Scientist: The target is the bacterial addiction module antitoxin RelB: MLESRVQEGKKGMTYGVEYLTVVQREDIPRLDTAIFMNAKKAIETKLQTAPAVFGKPLRQSLKGHRSLRVEDYRIVYRVESDIVVIIAMRHRRDVYHIAEMRV

The starting nanobody, numbered sequentially along its chain, is: EVQLVESGGGLVQAGGSLRLSCAASGSTLSEFLLRWYRQAPGKQRELVASIAQGDYTYYVDSVKGRFTISRDNAENTLYLQMNSLKPEDTAVYYCWDFDEGPGLKGYWGQGTQVTVSS

Predicted complex (target, then binder):
């Protein structure tokens, strides 16, 4: 079953942002507030402007995805046309395993 | 600018129930993320519950099954239904609203006191 996505509002940014439904359901509600705020800022300032420049490309099972560091957390994403699709927002310890289960 | 006012706190006996309200003015409550926090005397403010876009919820273990977070968009109000209250639930309860506007800010309410007597 494909994960449905929800598009965040766009305010003049080059790229839109969509979150997999599972990110909204399982990742965002439990994030520490400081990490959540920093992640949203990183998404706005880095991914919505230059998503293919920021973040590190991933390999193997996550080929075609990239990972952006926010403190000890990671945002795994992919770029589809002019949309950044957020796959996972989790601690570095867990994020890649979780992202693999979602792609 | 969003202003948040909590209400519904008070003194209740253990096992009782309270419903907290957080009314927003100046703007609508965020659709992206809303939260309830609490702070007991001498402790740090801790997360209690979250409601994210799509009405997905999260509860800390100590309140799961007893507390329910919800929102009413027509009333521009966030709620926390608290059942089976325990003395350890005694705290000032705060709502928190994430503003997706320029600057990406979180807004706090002023708090409402909940006191659970044994």
């Amino acid at each position: 079953m494909l994960e449905s996505r929800v598009q965040e509002g766009k305010k003049g940014m080059t790229y839109g942002v969509e979150y997999l439904t599972v990110v909204q359901r399982e990742d965002i509600p439990r994030l520490d507030t400081a990490i959540f705020m920093n992640a949203k800022k990183a998404i706005e300032t880095k991914l919505q402007t230059a998503p293919a420049v920021f973040g590190k490309p991933l390999r193997q099972s996550l080929k075609g995805h990239r990972s952006l560091r926010v403190e000890d957390y990671r945002i795994v994403y992919r770029v589809e046309s002019d949309i950044v699709v957020i796959i996972a927002m989790r601690h570095r310890r867990d994020v890649y395993h979780i992202a693999e289960m979602r792609v | 600018e969003v202003q948040l006012v909590e209400s519904g706190g008070g003194l209740v006996q253990a096992g009782g129930s309270l419903r907290l309200s957080c009314a927003a003015s100046g703007s609508t409550l965020s659709e992206f993320l809303l939260r309830w926090y609490r702070q007991a005397p001498g402790k740090q403010r801790e997360l209690v519950a979250s409601i994210a876009q799509g009405d997905y919820t999260y509860y800390v273990d100590s309140v799961k099954g007893r507390f329910t977070i919800s929102r009413d968009n027509a009333e521009n109000t966030l709620y926390l239904q608290m059942n089976s209250l325990k003395p350890e639930d005694t705290a000032v309860y705060y709502c928190w609203d994430f503003d997706e506007g320029p600057g990406l800010k979180g807004y706090w309410g002023q708090g409402t006191q909940v006191t659970v007597s044994s």

All structures and changes in binding here are predicted, not measured.

What does Y56E/Y58F/L104N do to the nanobody?

Colleague: Predicted binding is greatly reduced, and no reliable pose emerges. In the starting design, which stays the parent, CDR2 Tyr56 lies against target Thr21, Gln24 and Arg25, Tyr58 against target Pro29 and Arg30, and CDR3 Leu104 against target Lys40 and Glu44. Polar replacements at 56 and 104 probably sacrifice useful packing.

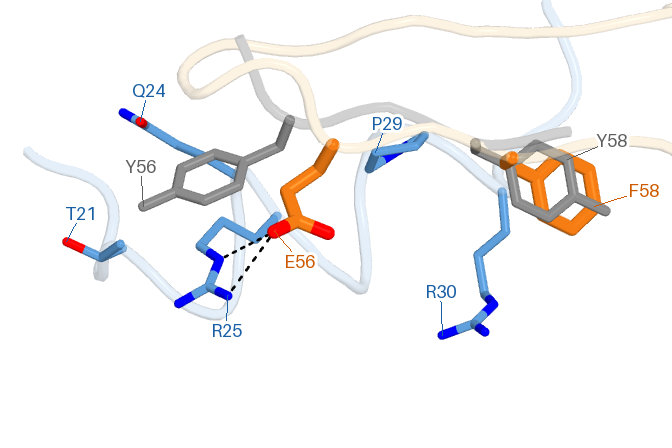
Y56E/Y58F beside target Thr21, Gln24, Arg25, Pro29 and Arg30, with old side chains gray, new ones orange and target residues blue. Dashes in these pictures mark polar contacts in a single prediction; the text counts only contacts that most of the models share.

Scientist: What about E31T/Q53K?

Colleague: This mutant ranks higher and becomes the parent. Neither side chain at CDR1 position 31 keeps steady contact with the target, and CDR2 Lys53 only grazes target Gln24, to which the glutamine had hydrogen-bonded. The contacts don't explain the gain.

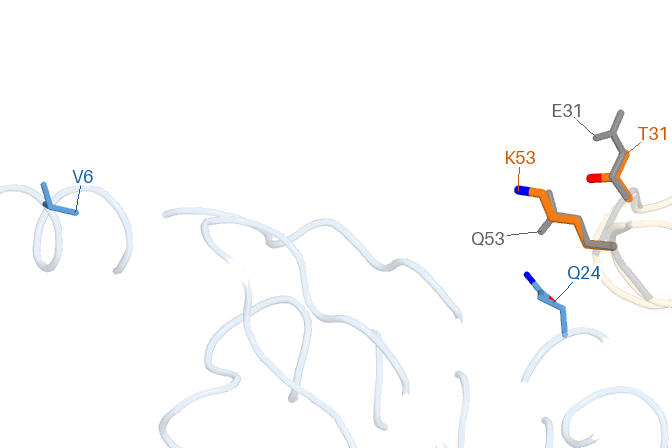
E31T/Q53K with target Val6 and Gln24.

Scientist: And S50Q/L104N?

Colleague: It ranks far lower, without a dependable pose. CDR2 Ser50 sits against target Pro29 and hydrogen-bonds to its backbone, where glutamine may be too long. Asparagine could also lose the leucine's packing against target Lys40 and Glu44.

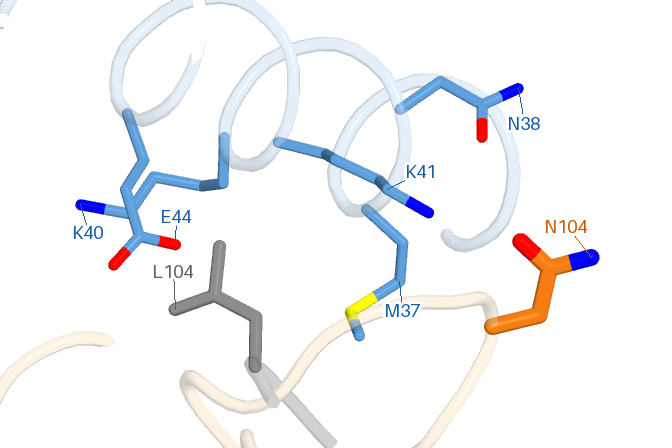
L104N overlaid on the parent's pose, near target Met37, Lys40 and Glu44.

Scientist: How does L33R/R35W/Y56H fare?

Colleague: Predicted binding is sharply reduced, and the pose is uncertain. In CDR1, Leu33 rests on target Ile28 and Phe36, a hydrophobic patch probably ill suited to arginine. Binder Arg35 hydrogen-bonds to target Thr33 and the backbone of Ile28, Pro29 and Leu31, a network tryptophan is unlikely to reproduce. Histidine also shrinks the ring at 56.

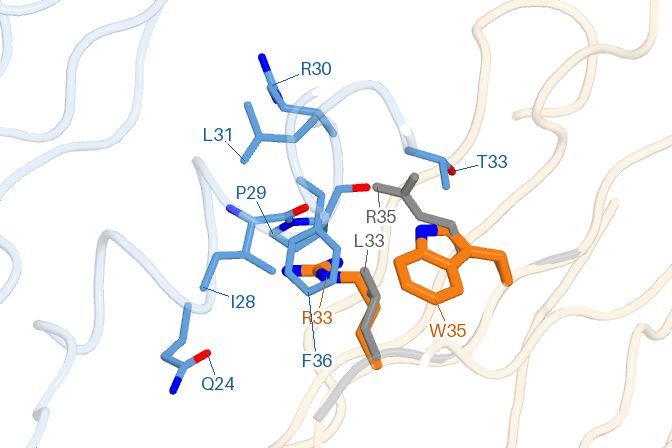
L33R/R35W overlaid on the parent's pose, near target Ile28, Pro29, Leu31, Thr33 and Phe36.

Scientist: What happens with F32Y/Y56F/L104I?

Colleague: The mutant ranks lower. CDR1 Tyr32 gains hydrogen bonds to target Tyr19 and Lys40 but loses the phenylalanine's contact with Ile28. Binder Phe56 keeps the same partners, while Ile104 trades target Lys40 for Met37. The altered packing may outweigh the new bonds, though no single replacement can be blamed.

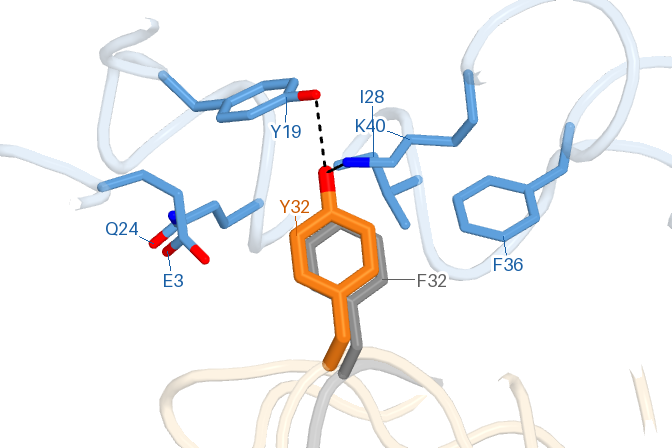
F32Y with target Tyr19, Ile28, Phe36 and Lys40.

Scientist: And F32Y/R35K?

Colleague: Predicted binding is improved, so both replacements carry forward. Binder Lys35 keeps the backbone hydrogen bonds to target Pro29 and Leu31, loses the one to Ile28, and now simply rests against Thr33. Framework Tyr37 switches its hydrogen bonding from the side chain of target Thr33 to that residue's backbone and to Asp32. Binder Tyr32 touches only target Phe36, and binder Tyr56 loses target Thr21. The smaller lysine may let the neighbouring framework settle more favorably, but its effect isn't isolated.

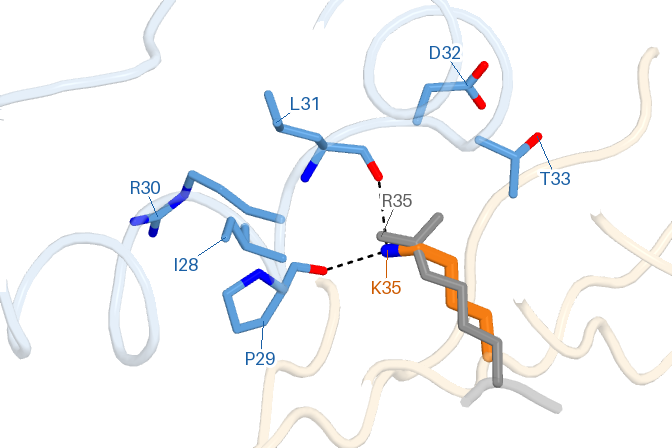
R35K with the target stretch from Ile28 to Thr33.

Scientist: What does Y32I/Y56F/L104Y give?

Colleague: It ranks higher and is the new parent. Binder Tyr104 extends along a target helix, adding Lys41 and Thr45 to the leucine's partners and hydrogen-bonding to Glu44. Binder Phe56 regains target Thr21, and Ile32 keeps contact with target Phe36, which binder Trp96 loses. A broad ring with a polar tip plausibly suits these long, charged side chains around 104, although all three replacements may contribute.

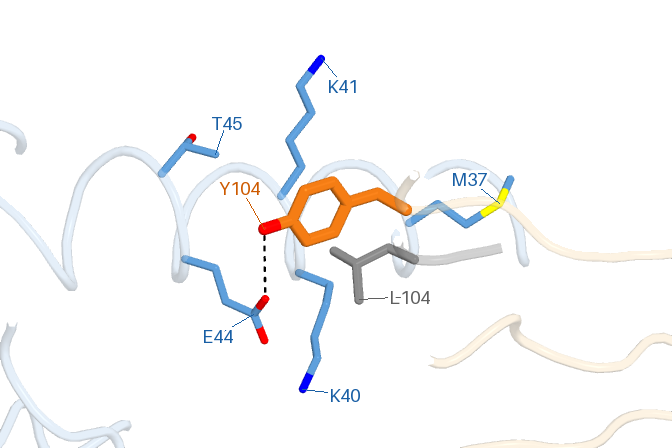
L104Y with target Met37, Lys40, Lys41, Glu44 and Thr45.

Scientist: How about K35D/F56N?

Colleague: Predicted binding is greatly reduced, with no trustworthy pose. Aspartate cannot donate the lysine's hydrogen bonds to the backbone of target Pro29 and Leu31, and may repel their carbonyl oxygens. Asparagine also removes the ring that covers target Thr21, Gln24 and Arg25.

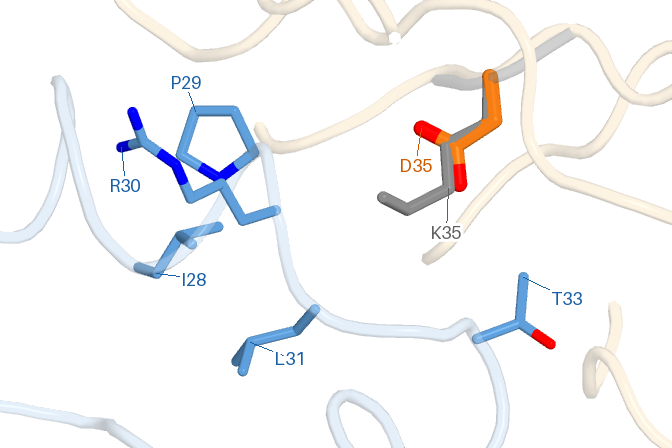
K35D overlaid on the parent's pose, near target Pro29, Leu31 and Thr33.

Scientist: And Y58N/F98L/K105F?

Colleague: That ranks far lower and cannot be placed reliably. Two binder rings disappear: Tyr58, over target Pro29 and Arg30, and CDR3 Phe98, against target Phe36, Met37 and Lys40. A new ring at 105, where lysine merely brushes target Met37, apparently cannot compensate.

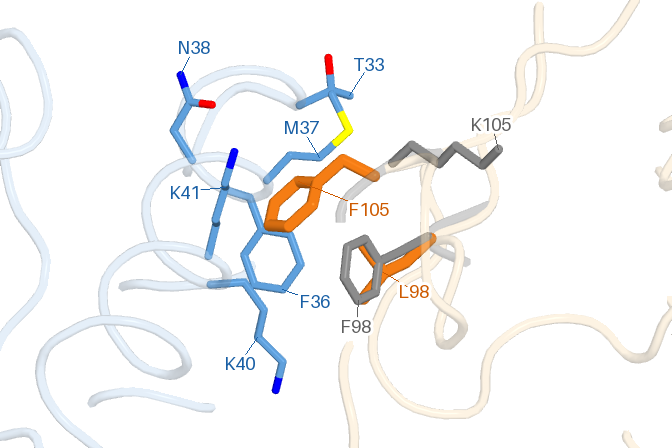
F98L/K105F overlaid on the parent's pose, near target Phe36, Met37 and Lys40.

Scientist: What comes of Y58W/G106Y?

Colleague: Predicted binding is reduced. Binder Trp58 still covers target Pro29 and Arg30, and CDR3 Tyr106 reaches target Thr33 and Met37, where glycine hardly made contact. Binder Tyr37 and Trp96 gain contacts too. However, Lys35 loses its bond to target Pro29 and its packing against Thr33, and binder Ile32 leaves target Phe36. The added bulk may displace CDR1.

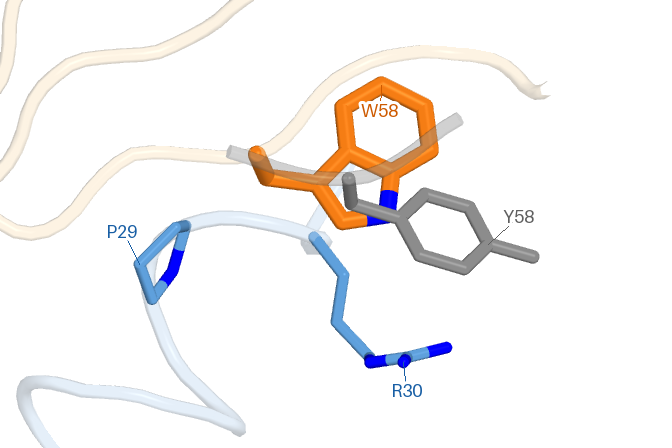
Y58W with target Pro29 and Arg30.

Scientist: What about F56T/Y58I?

Colleague: It ranks far lower, leaving the pose unresolved. Both CDR2 rings give way to smaller, branched side chains, which probably cannot cover the target's helical surface from Thr21 to Arg30.

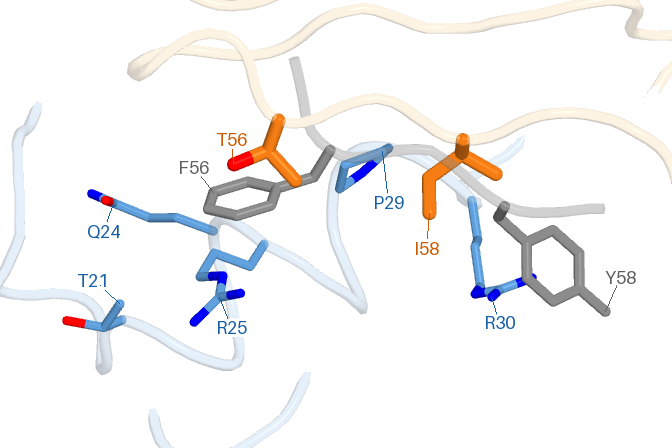
F56T/Y58I with target Thr21, Gln24, Arg25, Pro29 and Arg30.

Scientist: And Y58R/F98Y/Y104F?

Colleague: This one ranks lower. All three keep their packing partners, but binder Arg58 brings a positive charge close to target Arg30, and Phe104 lacks the hydroxyl that bonded to target Glu44. Framework Tyr37 also loses its bond to the backbone of target Thr33. Repulsion and lost hydrogen bonds could both matter.

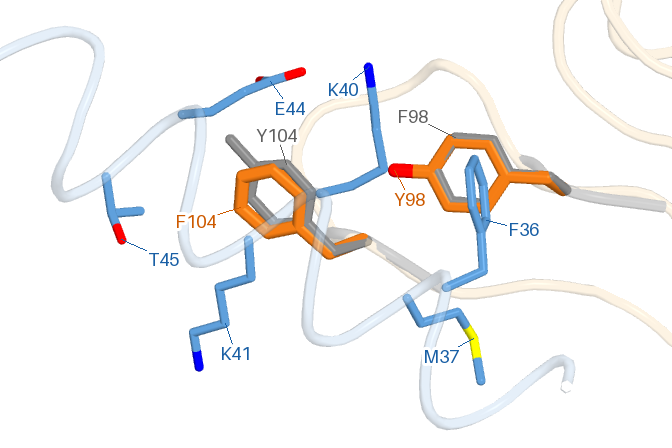
F98Y/Y104F with target Phe36, Met37, Lys40, Lys41, Glu44 and Thr45.

Scientist: How does Y104W/G106R do?

Colleague: Predicted binding is much reduced, and no convincing pose appears. Tryptophan may fit poorly where tyrosine bonded to target Glu44. Replacing binder Gly106 with arginine could also restrict CDR3 and crowd a charge against target Met37.

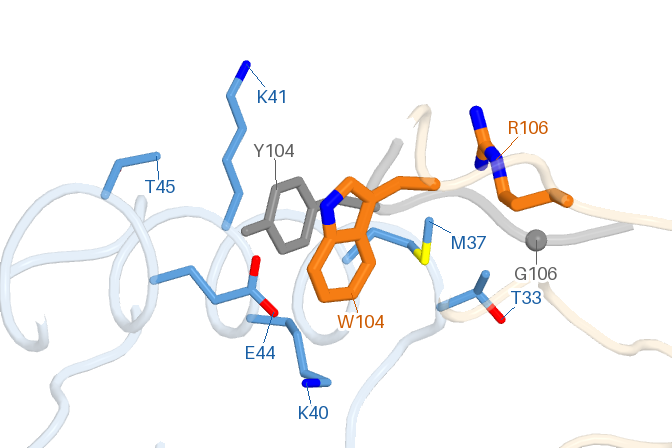
Y104W/G106R with target Thr33, Met37, Lys40 and Glu44.

Scientist: And F56L/Y58F?

Colleague: The mutant ranks far lower, with its placement in doubt. Leucine offers no flat face to target Gln24 and Arg25, which may matter. Binder position 58 loses only a hydroxyl with no modelled hydrogen bond to the target, so the contacts don't fully explain a drop this large.

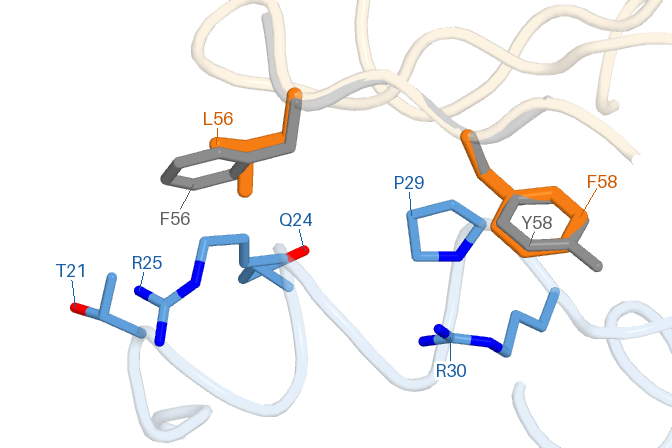
F56L/Y58F overlaid on the parent's pose, near target Thr21, Gln24, Arg25, Pro29 and Arg30.

Scientist: What does F56Y/F98L do?

Colleague: Predicted binding is greatly reduced. Binder Tyr56 retains only target Arg25, and Leu98 keeps target Phe36 and Met37 but misses Lys40. Binder Ile32 and Lys35 lose packing as well, though Tyr37 gains a bond to target Thr33. Earlier parents accommodated Tyr56, so the lost ring at 98 seems the likelier cause.

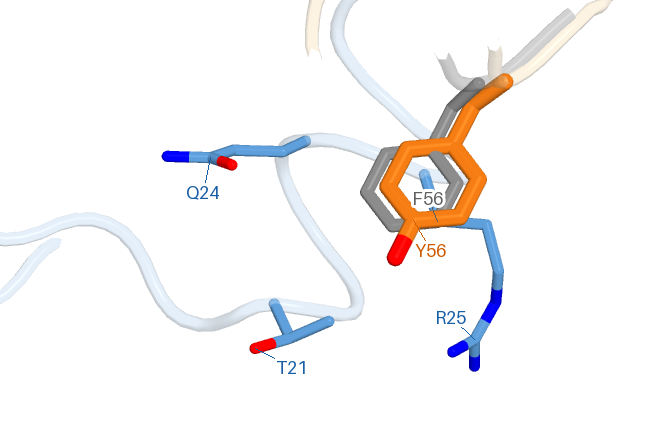
F56Y with target Thr21, Gln24 and Arg25.

Scientist: How about L33H/Y58F?

Colleague: It ranks far lower and has no reliable pose. Histidine is more polar than leucine and probably suits target Ile28 and Phe36 less well. Still, each mutant carrying Y58F has dropped steeply, so that replacement cannot be assumed harmless.

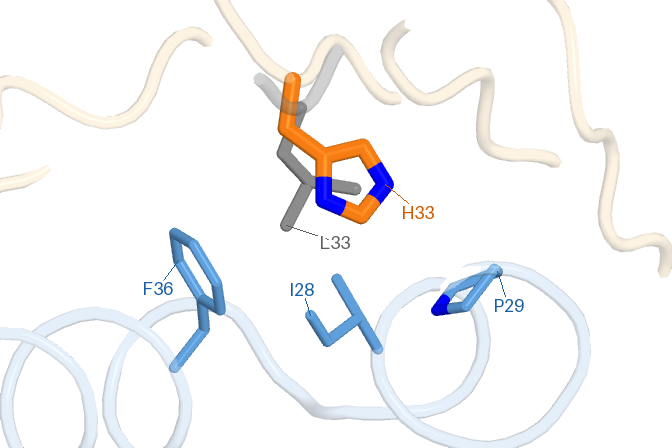
L33H overlaid on the parent's pose, near target Ile28, Pro29 and Phe36.

Scientist: And L33D/Y104F?

Colleague: Predicted binding is sharply reduced, with no settled pose. Burying aspartate against target Ile28 and Phe36 should be costly, and phenylalanine cannot hydrogen-bond to target Glu44. The earlier mutant with Y104F kept its pose, which points tentatively to L33D.

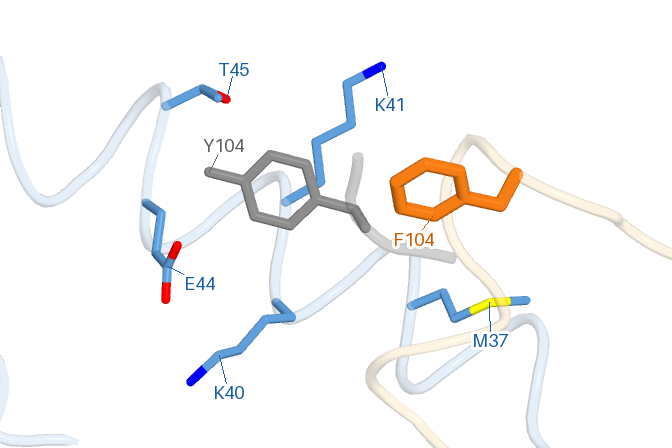
Y104F overlaid on the parent's pose, near target Lys40, Lys41, Glu44 and Thr45.

Scientist: What happens with K53T/Y104T?

Colleague: It ranks far lower. Binder Thr104 still hydrogen-bonds to target Glu44 but loses all the tyrosine's packing along the helix. Binder Thr53 now rests against target Gln24, and target Phe36 gains binder Trp96 while losing Ile32. This suggests that the hydrogen bond at 104 cannot stand in for the ring.

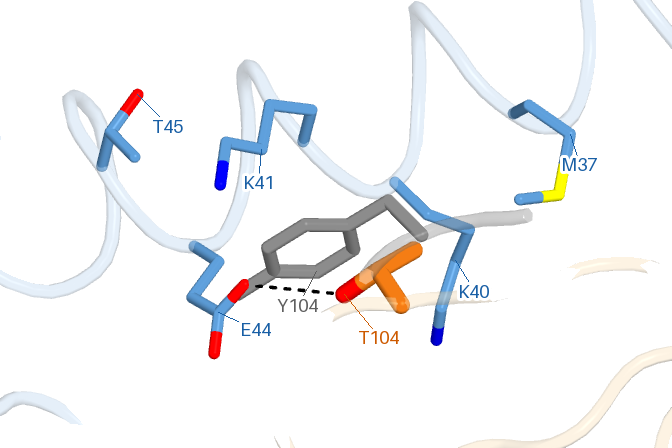
Y104T with target Met37, Lys40, Lys41, Glu44 and Thr45.

Scientist: Which design ranks highest overall?

Colleague: The one carrying E31T/F32I/R35K/Q53K/Y56F/L104Y, whose predicted binding is greatly improved over the start and whose interface is modelled with confidence: EVQLVESGGGLVQAGGSLRLSCAASGSTLSTILLKWYRQAPGKQRELVASIAKGDFTYYVDSVKGRFTISRDNAENTLYLQMNSLKPEDTAVYYCWDFDEGPGYKGYWGQGTQVTVSS

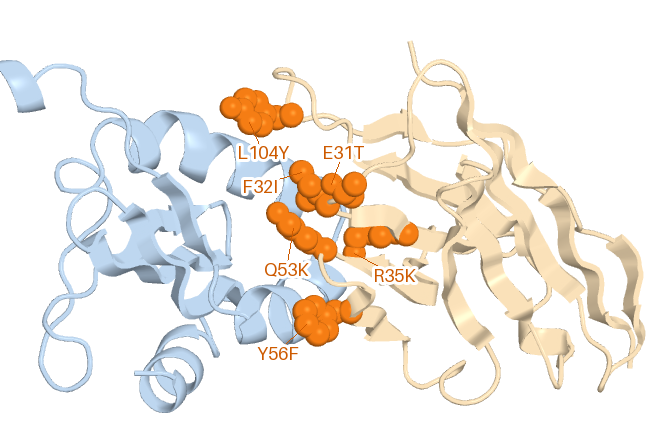
The final complex, with the target pale blue, the binder pale orange and side chains that differ from the start as orange spheres.

Scientist: So what does this target want from a binder?

Colleague: The replacements always came in groups, so each preference is an inference. At the centre, the predictions favor hydrophobic Leu33 against target Ile28 and Phe36, with Ile32 alongside, and a slender hydrogen-bond donor, Lys35, for the backbone of target Pro29 and Leu31. Binder Tyr37 and the small Ser50 add further hydrogen bonds along that stretch.

On either side they favor aromatic rings. In CDR2, Phe56 covers target Thr21, Gln24 and Arg25, and Tyr58 covers target Pro29 and Arg30. In CDR3, Trp96 and Phe98 meet around target Met37, while Tyr104 both lies along the helix and bonds to target Glu44.

They disfavor polar or charged side chains at binder position 33, acidic or bulky aromatic ones at 35, and a positive charge at 58 beside target Arg30. Extra bulk at binder positions 50 and 106 also appears unwelcome, as does giving up the rings at 56, 58, 98 or 104.